# Reading a minibinder interface on a bacterial oxidase-like protein

The target is a bacterial protein containing a putative pyridoxamine 5'-phosphate oxidase domain. Its site combines a largely hydrophobic helical surface with neighbouring strand and loop residues.

Target sequence: MSKEQIKQLEAGKYVSFATLKRSGDYVATPVWFAPLNGYYYLFSAEDAGKVKRLRNFSEARLAPCTVSGKLKGEFMDTQAYLLESPEDIDTALNALHKKYGLSMKITDFLSGLMGKKDKRAYIRVEIPQ

The starting binder has 63 residues and three helices: PSEAERRYRRIIIRAARRVRERLAREMEREFGIPGLTAEHVPLAAALSLEAIDELARLVRAEL

Predicted complex (target, then binder):
């Protein structure tokens, strides 16, 4: 990715995050993503399809998008990994809180009320080359 | 929790109810089912990407 493409991507709130099925097809959904230390961090429900797919394949794609998933640019290939260590998870949480502020605080609070805050998966994504 | 934190939590819960009420109206229109209310819309629906920006706006307006 060019420096201009990275700047444009990181200015947006959402990316279409595509994960690989055993069939060879990708499934894409819009997600939050937060840059920190040369990576993008995101989260999902631990039982989500994207998390199941990442347990099998680390291949992923990113494209800038609207909240509804309408693409604003082309998909770029990358790698994505589920985070397991408390240290890595804390890093992801810090990045997400820095970027999303009040929205992340509201999300954490409501997730906590539903007993789902502990049922998340955190994901580290390499910035597309 | 502090008194300020309790007020903040009440504001969030109220904002979530307002979002669920809007979602109930949209579902009623889309599916033609009369009488849907916020009680018919799970709290998880207020956590969607589409809803969370609205929640943040509603909460900010009350702070």
């Amino acid at each position: 990715m060019s420096k201009e493409q990275i700047k444009q991507l990181e200015a947006g709130k959402y990316v279409s995050f595509a994960t690989l099925k055993r069939s060879g097809d990708y499934v894409a959904t819009p997600v939050w993503f937060a840059p920190l230390n040369g990576y993008y961090y995101l989260f999902s429900a631990e039982d989500a399809g994207k998390v199941k797919r990442l347990r099998n394949f680390s291949e992923a794609r990113l494209a800038p998008c609207t909240v509804s998933g309408k693409l604003k640019g082309e998909f770029m290939d990358t790698q994505a990994y589920l985070l397991e260590s408390p240290e890595d998870i804390d890093t992801a949480l810090n990045a997400l809180h820095k970027k999303y502020g009040l929205s992340m605080k509201i999300t954490d609070f409501l997730s906590g009320l539903m007993g789902k805050k502990d049922k998340r998966a955190y994901i580290r994504v390499e910035i597309p080359q | 929790p502090s008194e300020a934190e309790r007020r903040y939590r009440r504001i969030i819960i109220r904002a979530a109810r307002r979002v669920r009420e809007r979602l109930a109206r949209e579902m009623e229109r889309e599916f033609g089912i009369p009488g849907l209310t916020a009680e018919h819309v799970p709290l998880a629906a207020a956590l969607s990407l589409e809803a969370i920006d609205e929640l943040a706006r509603l909460v900010r307006a009350e702070l």

All structures and changes in binding described here are computer predictions, not measurements. Each variant carries mutations in the binder and is compared with the incumbent, the best design so far.

## Alanine 44 to leucine, glutamate 50 to phenylalanine, alanine 56 to valine

Ala44 rests on target Met114 and Glu50 on target Val67, while Ala56 grazes the target helix. What does extra hydrophobic bulk at all three do?

The variant ranks far worse, and no reliable complex is predicted. Crowding is plausible, but no single mutation can be blamed.

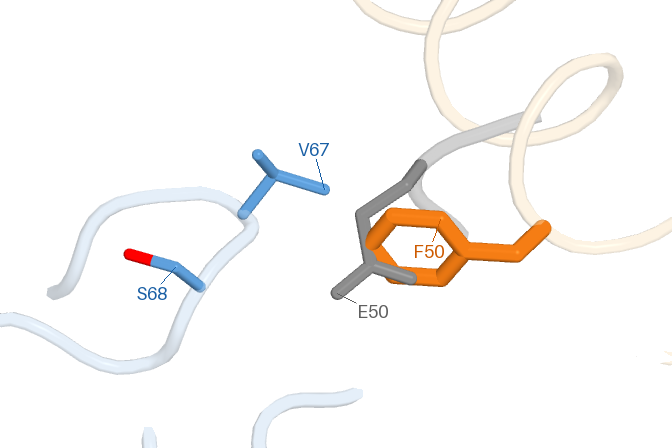
Glutamate 50 to phenylalanine, overlaid on the incumbent's pose near target Val67 and Ser68, with the old side chain gray, the new orange and the target blue. Each close-up shows one of several predicted models, with close polar atoms joined by dashes; only those that persist from model to model count as bonds in the text.

## Isoleucine 12 to valine, aspartate 53 to tyrosine, alanine 56 to leucine

Ile12 meets target Ile106, Phe109 and Leu110, and Ala56 makes only light contact. Asp53 forms a salt bridge with target Lys13 and a hydrogen bond to target Tyr14. How does replacing them play out?

Predicted affinity is far lower, and the binder's placement becomes uncertain. Losing the aspartate's polar pairing may contribute.

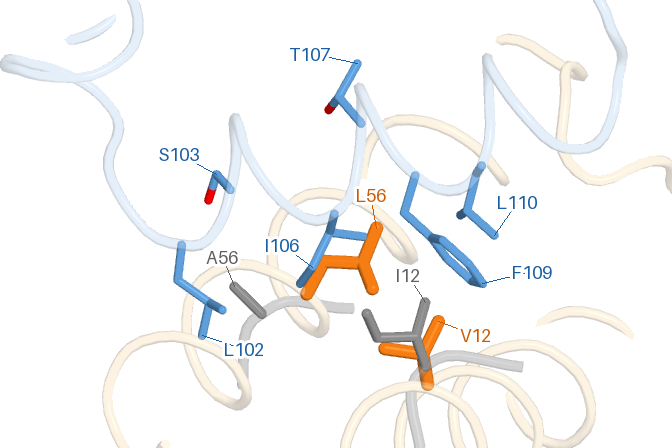
Isoleucine 12 to valine and alanine 56 to leucine, overlaid on the incumbent's pose near target Ile106, Phe109 and Leu110.

## Leucine 55 to isoleucine

Leu55, in the binder's third helix, lies against target Ile106. Does moving a side-chain branch matter?

This variant is predicted to bind far more tightly and becomes the incumbent. Ile55 still meets Ile106, and binder Leu43 gains target Leu113. Branching nearer the backbone may seat the helices better, though the contacts hardly explain so large a gain.

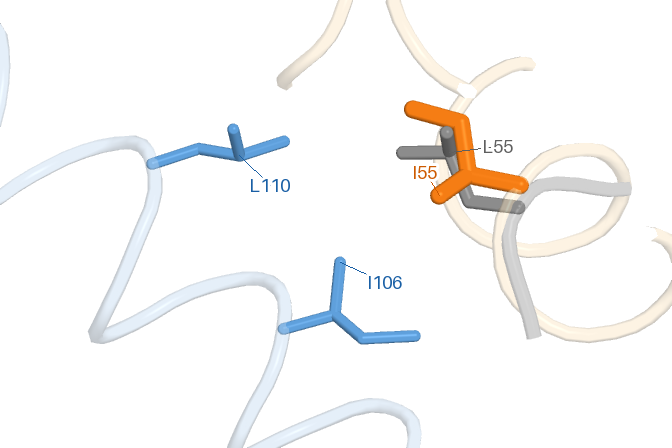
Leucine 55 to isoleucine, with target Ile106 and Leu110.

## Arginine 60 to valine

Near the binder's end, Arg60 leans on target Leu102. How does a short hydrophobic side chain compare?

The modelled interaction gets weaker, so arginine stays. Val60 scarcely reaches Leu102, suggesting that arginine's long carbon stem provides useful packing.

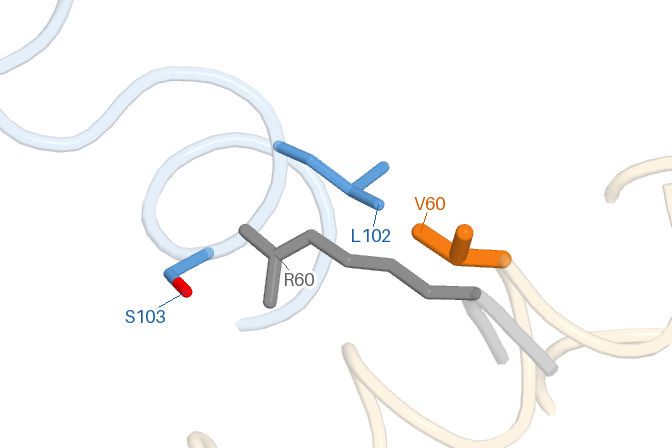
Arginine 60 to valine, with target Leu102 and Ser103.

## Tyrosine 8 to leucine, leucine 23 to lysine, alanine 46 to leucine

Tyr8 contacts target Leu102, Leu23 has no steady target partner, and Ala46 brushes target Leu110. What follows when all three change?

The variant ranks better, and all three mutations carry forward. Leu46 now meets target Met114, Leu8 only skims Leu102, and Lys23 stays off the interface. Binder Ala16, Leu43 and Ala44 lose target Leu110, Leu113 and Met114, respectively. Leu46's hydrophobic packing may outweigh these losses, but its effect is not isolated.

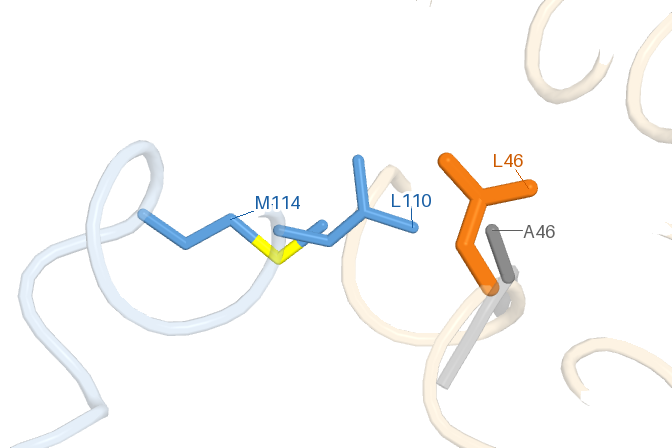
Alanine 46 to leucine, with target Leu110 and Met114.

## Alanine 16 to valine, alanine 44 to valine, arginine 60 to isoleucine

Ala16 now lacks a steady target contact, Ala44 grazes target Met114 and Lys116, and Arg60 meets target Leu102. How do three branched side chains fare?

Binding is predicted to be far weaker, with no dependable pose. The valines may crowd the binder's helices, or position 60 may again lack reach.

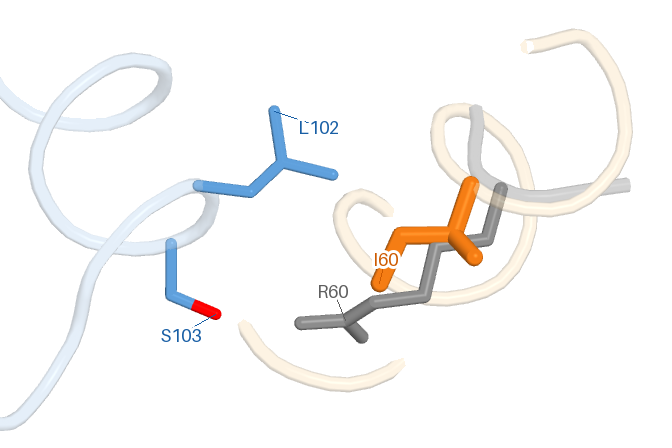
Arginine 60 to isoleucine, overlaid on the incumbent's pose near target Leu102 and Ser103.

## Arginine 9 to glutamine, glutamate 50 to arginine, alanine 56 to isoleucine

Arg9 touches target Phe109, Glu50 touches target Val67, and Ala56 skims the target helix. What comes of shifting charges and adding bulk?

Predicted affinity is lower. Gln9 keeps Phe109, but Arg50 barely reaches Val67. Ile56 engages target Trp32, Ser103 and Ile106, while binder Ile52, Ile55 and Val59 each lose a partner. Despite contacts gained elsewhere, bulk at 56 may displace its neighbours.

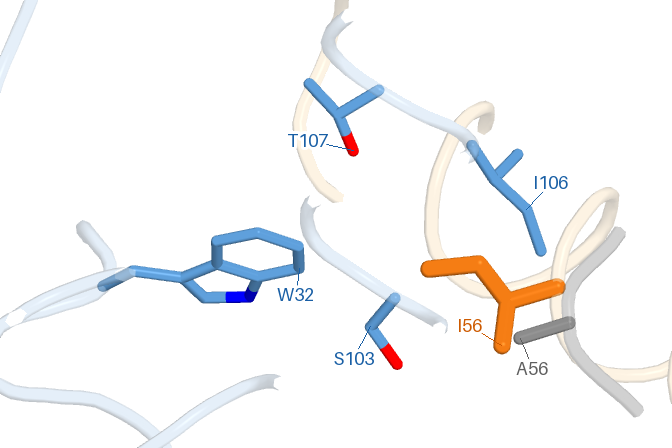
Alanine 56 to isoleucine, with target Trp32, Ser103 and Ile106.

## Arginine 9 to glutamate

Arg9, in the first helix, lies against target Phe109. What does reversing its charge do?

The ranking is essentially unchanged, and the incumbent stays. Glu9 keeps the contact, which probably depends on side-chain carbons more than charge.

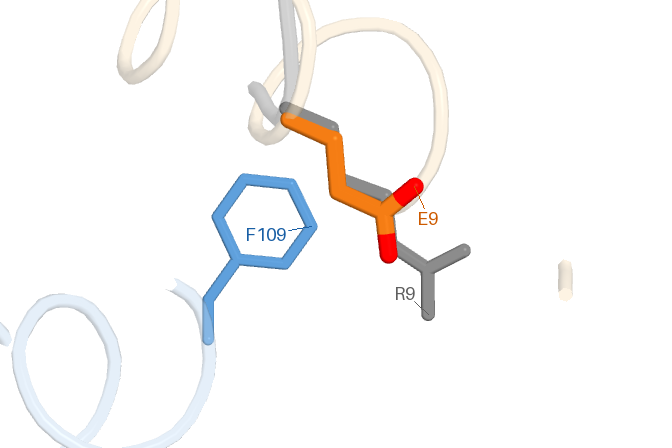
Arginine 9 to glutamate, with target Phe109.

## Aspartate 53 to tyrosine

Asp53 pairs with target Lys13 and Tyr14. What happens when tyrosine is the only change?

The variant ranks far worse and has no convincing placement. A bulky, neutral ring cannot form the salt bridge, so the small carboxylate likely helps anchor the binder.

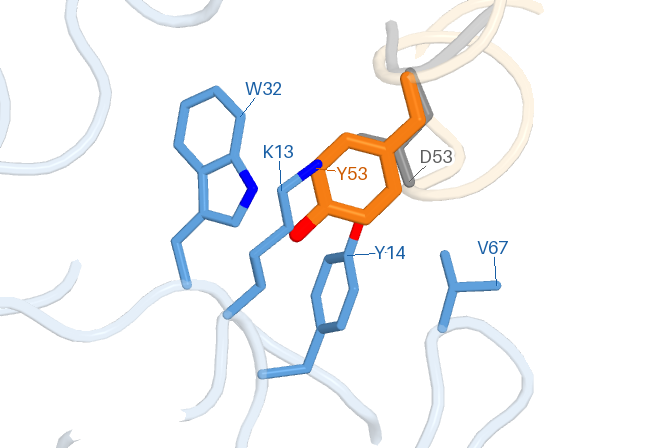
Aspartate 53 to tyrosine, overlaid on the incumbent's pose near target Lys13 and Tyr14.

## Leucine 43 to isoleucine, leucine 49 to proline, isoleucine 52 to serine

Leu43 meets target Met114; Leu49 nestles among target Tyr14, Pro30, Val31 and Trp32; Ile52 spans target Trp32, Ser103 and Thr107. How does the interface respond to reshaping them?

The modelled interaction gets much weaker. Ile43 adds target Leu110, but Pro49 loses Pro30, and binder Leu47 and Val59 shed contacts. Ser52 keeps Trp32 and hydrogen-bonds to Thr107. New polar bonds apparently cannot repay the lost packing, and proline may also disturb the helix.

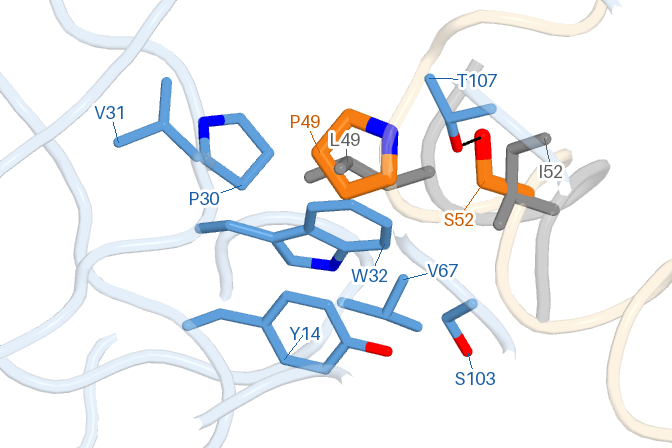
Leucine 49 to proline and isoleucine 52 to serine, with target Tyr14, Pro30, Trp32 and Thr107.

## Leucine 8 to lysine, arginine 9 to aspartate, isoleucine 12 to valine

Leu8 grazes target Leu102, Arg9 touches target Phe109, and Ile12 reaches target Ile106, Phe109 and Leu110. What does reworking this face of the first helix bring?

Predicted affinity is much lower. Lys8 has no steady contact, Asp9 retains Phe109, and Val12 loses Leu110. The shorter valine may leave a gap, though the charge changes could also matter.

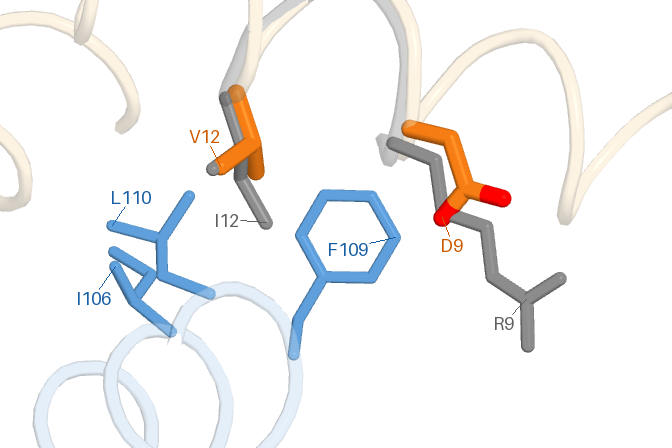
Isoleucine 12 to valine and arginine 9 to aspartate, with target Ile106, Phe109 and Leu110.

## Leucine 47 to phenylalanine, glutamate 50 to glutamine, leucine 63 to isoleucine

In the second helix, Leu47 covers target Leu110, Ser111 and Met114. Glu50 meets target Val67, and terminal Leu63 brushes target Leu102. How do chemically related replacements compare?

This combination ranks worse. Phe47 and Gln50 keep the same partners, Ile63 has no stable one, and binder Ile52 loses target Thr107. The rigid ring might shift nearby packing, but the cause is unclear.

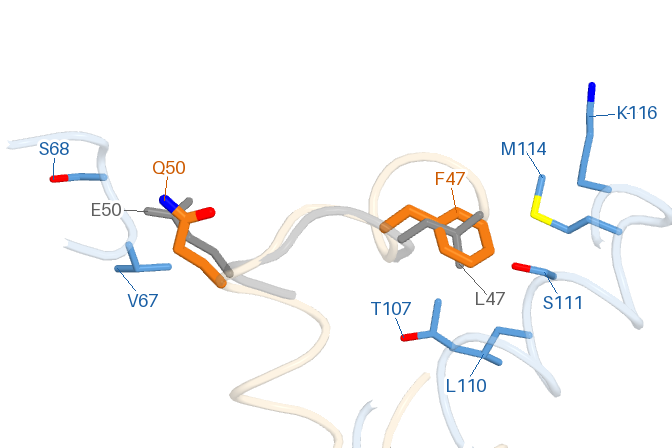
Leucine 47 to phenylalanine and glutamate 50 to glutamine, with target Val67, Leu110 and Met114.

## Arginine 9 to histidine

Arg9 offers target Phe109 a flexible chain. Does a ring make a difference?

Predicted affinity stays about level, and arginine is retained. His9 also contacts Phe109, consistent with a tolerant position.

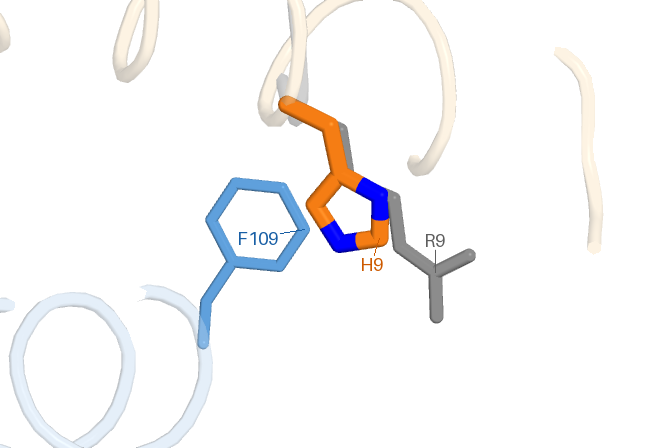
Arginine 9 to histidine, with target Phe109.

## Arginine 9 to leucine, isoleucine 12 to threonine, isoleucine 52 to leucine

Arg9 and Ile12 share target Phe109, with Ile12 also on target Ile106 and Leu110. Ile52 bridges target Trp32, Ser103 and Thr107. What results from changing their shapes and polarity?

The variant is predicted to bind far more weakly. Leu9 holds Phe109, but Thr12 loses Leu110 and Leu52 keeps only Thr107. Either isoleucine, or both, may supply a fit that its replacement lacks.

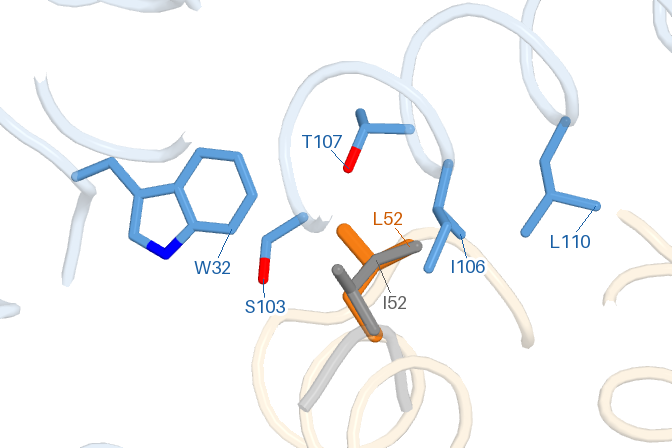
Isoleucine 52 to leucine, with target Trp32, Ser103 and Thr107.

## Glutamate 39 to aspartate, leucine 43 to proline, alanine 56 to valine

Loop residue Glu39 has no steady target contact, Leu43 meets target Met114, and Ala56 skims target Leu102, Ser103 and Ile106. Where does this trio land?

It ranks about the same, leaving the incumbent in place. Asp39 remains off the interface and Pro43 keeps Met114. Val56 presses on Ser103 and Ile106, which binder Ile52 and Ile55 respectively lose, so gains and losses may cancel.

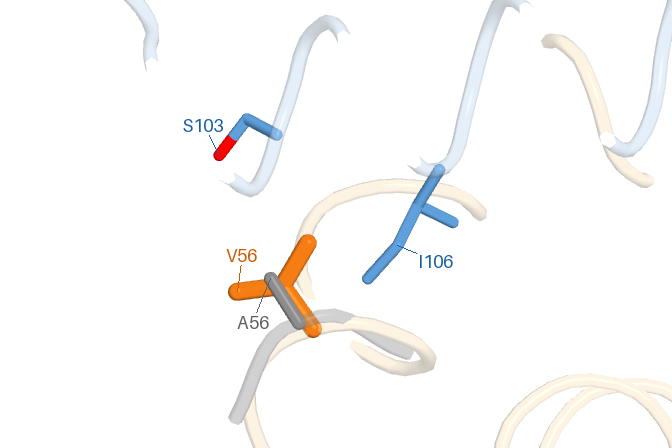
Alanine 56 to valine, with target Ser103 and Ile106.

## Leucine 49 to isoleucine, isoleucine 52 to phenylalanine, aspartate 53 to isoleucine

Leu49 and Ile52 both contact target Trp32, while Asp53 pairs with target Lys13 and Tyr14. What if this cluster is wholly hydrophobic?

The modelled interaction gets far weaker, and no trustworthy arrangement emerges. Losing the carboxylate is a likely cause, perhaps compounded by phenylalanine's bulk.

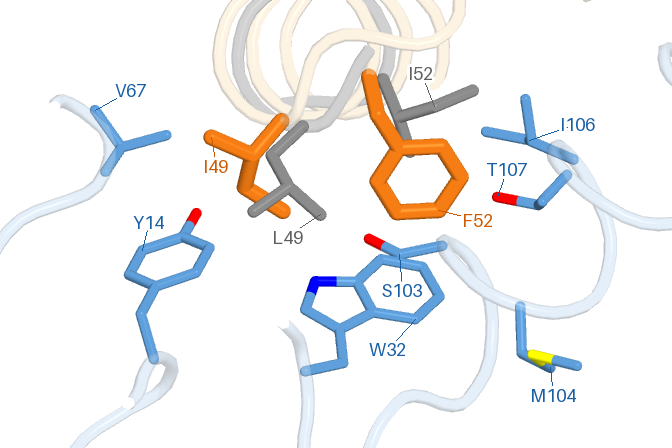
Leucine 49 to isoleucine and isoleucine 52 to phenylalanine, overlaid on the incumbent's pose near target Tyr14, Trp32 and Thr107.

## What this target wants from a binder

The best design combines leucine 55 to isoleucine with tyrosine 8 to leucine, leucine 23 to lysine and alanine 46 to leucine. It ranks far better than the start, and its interface is confidently predicted.

Final sequence: PSEAERRLRRIIIRAARRVRERKAREMEREFGIPGLTAEHVPLAALLSLEAIDEIARLVRAEL

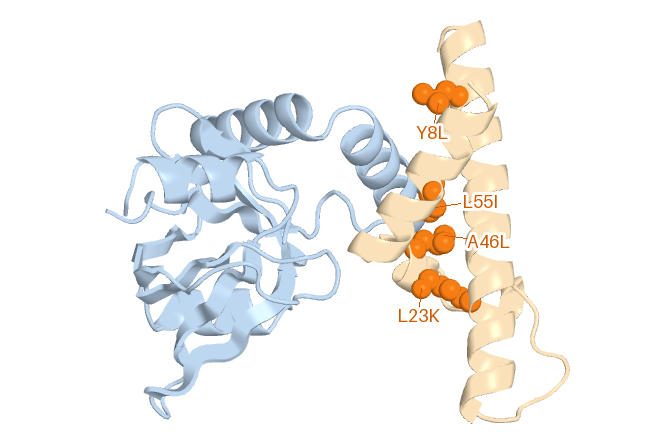
The final complex, with the target pale blue, the binder pale orange and side chains that differ from the start as orange spheres.

Along the target's helical surface, the predictions favor closely fitted aliphatic side chains: binder Ile12, Ile55 and Val59 around target Ile106, and binder Leu46 and Leu47 against target Met114. Shape matters, as the preference for isoleucine over leucine at 55 shows. Around target Trp32 they favor binder Leu49 and Ile52, beside a small acidic Asp53 that pairs with target Lys13 and Tyr14. Binder Arg60 appears to supply the reach to target Leu102, while position 9 accepts arginine, glutamate or histidine.

The clearest thing to avoid is replacing Asp53 with a bulky neutral residue, and shortening Arg60 is also disfavored. Smaller or polar residues at 12 and replacements at 49 and 52 accompany much lower predicted affinity, although that evidence comes only from combined mutations. No variant with extra bulk at 44 or 56 ranks better.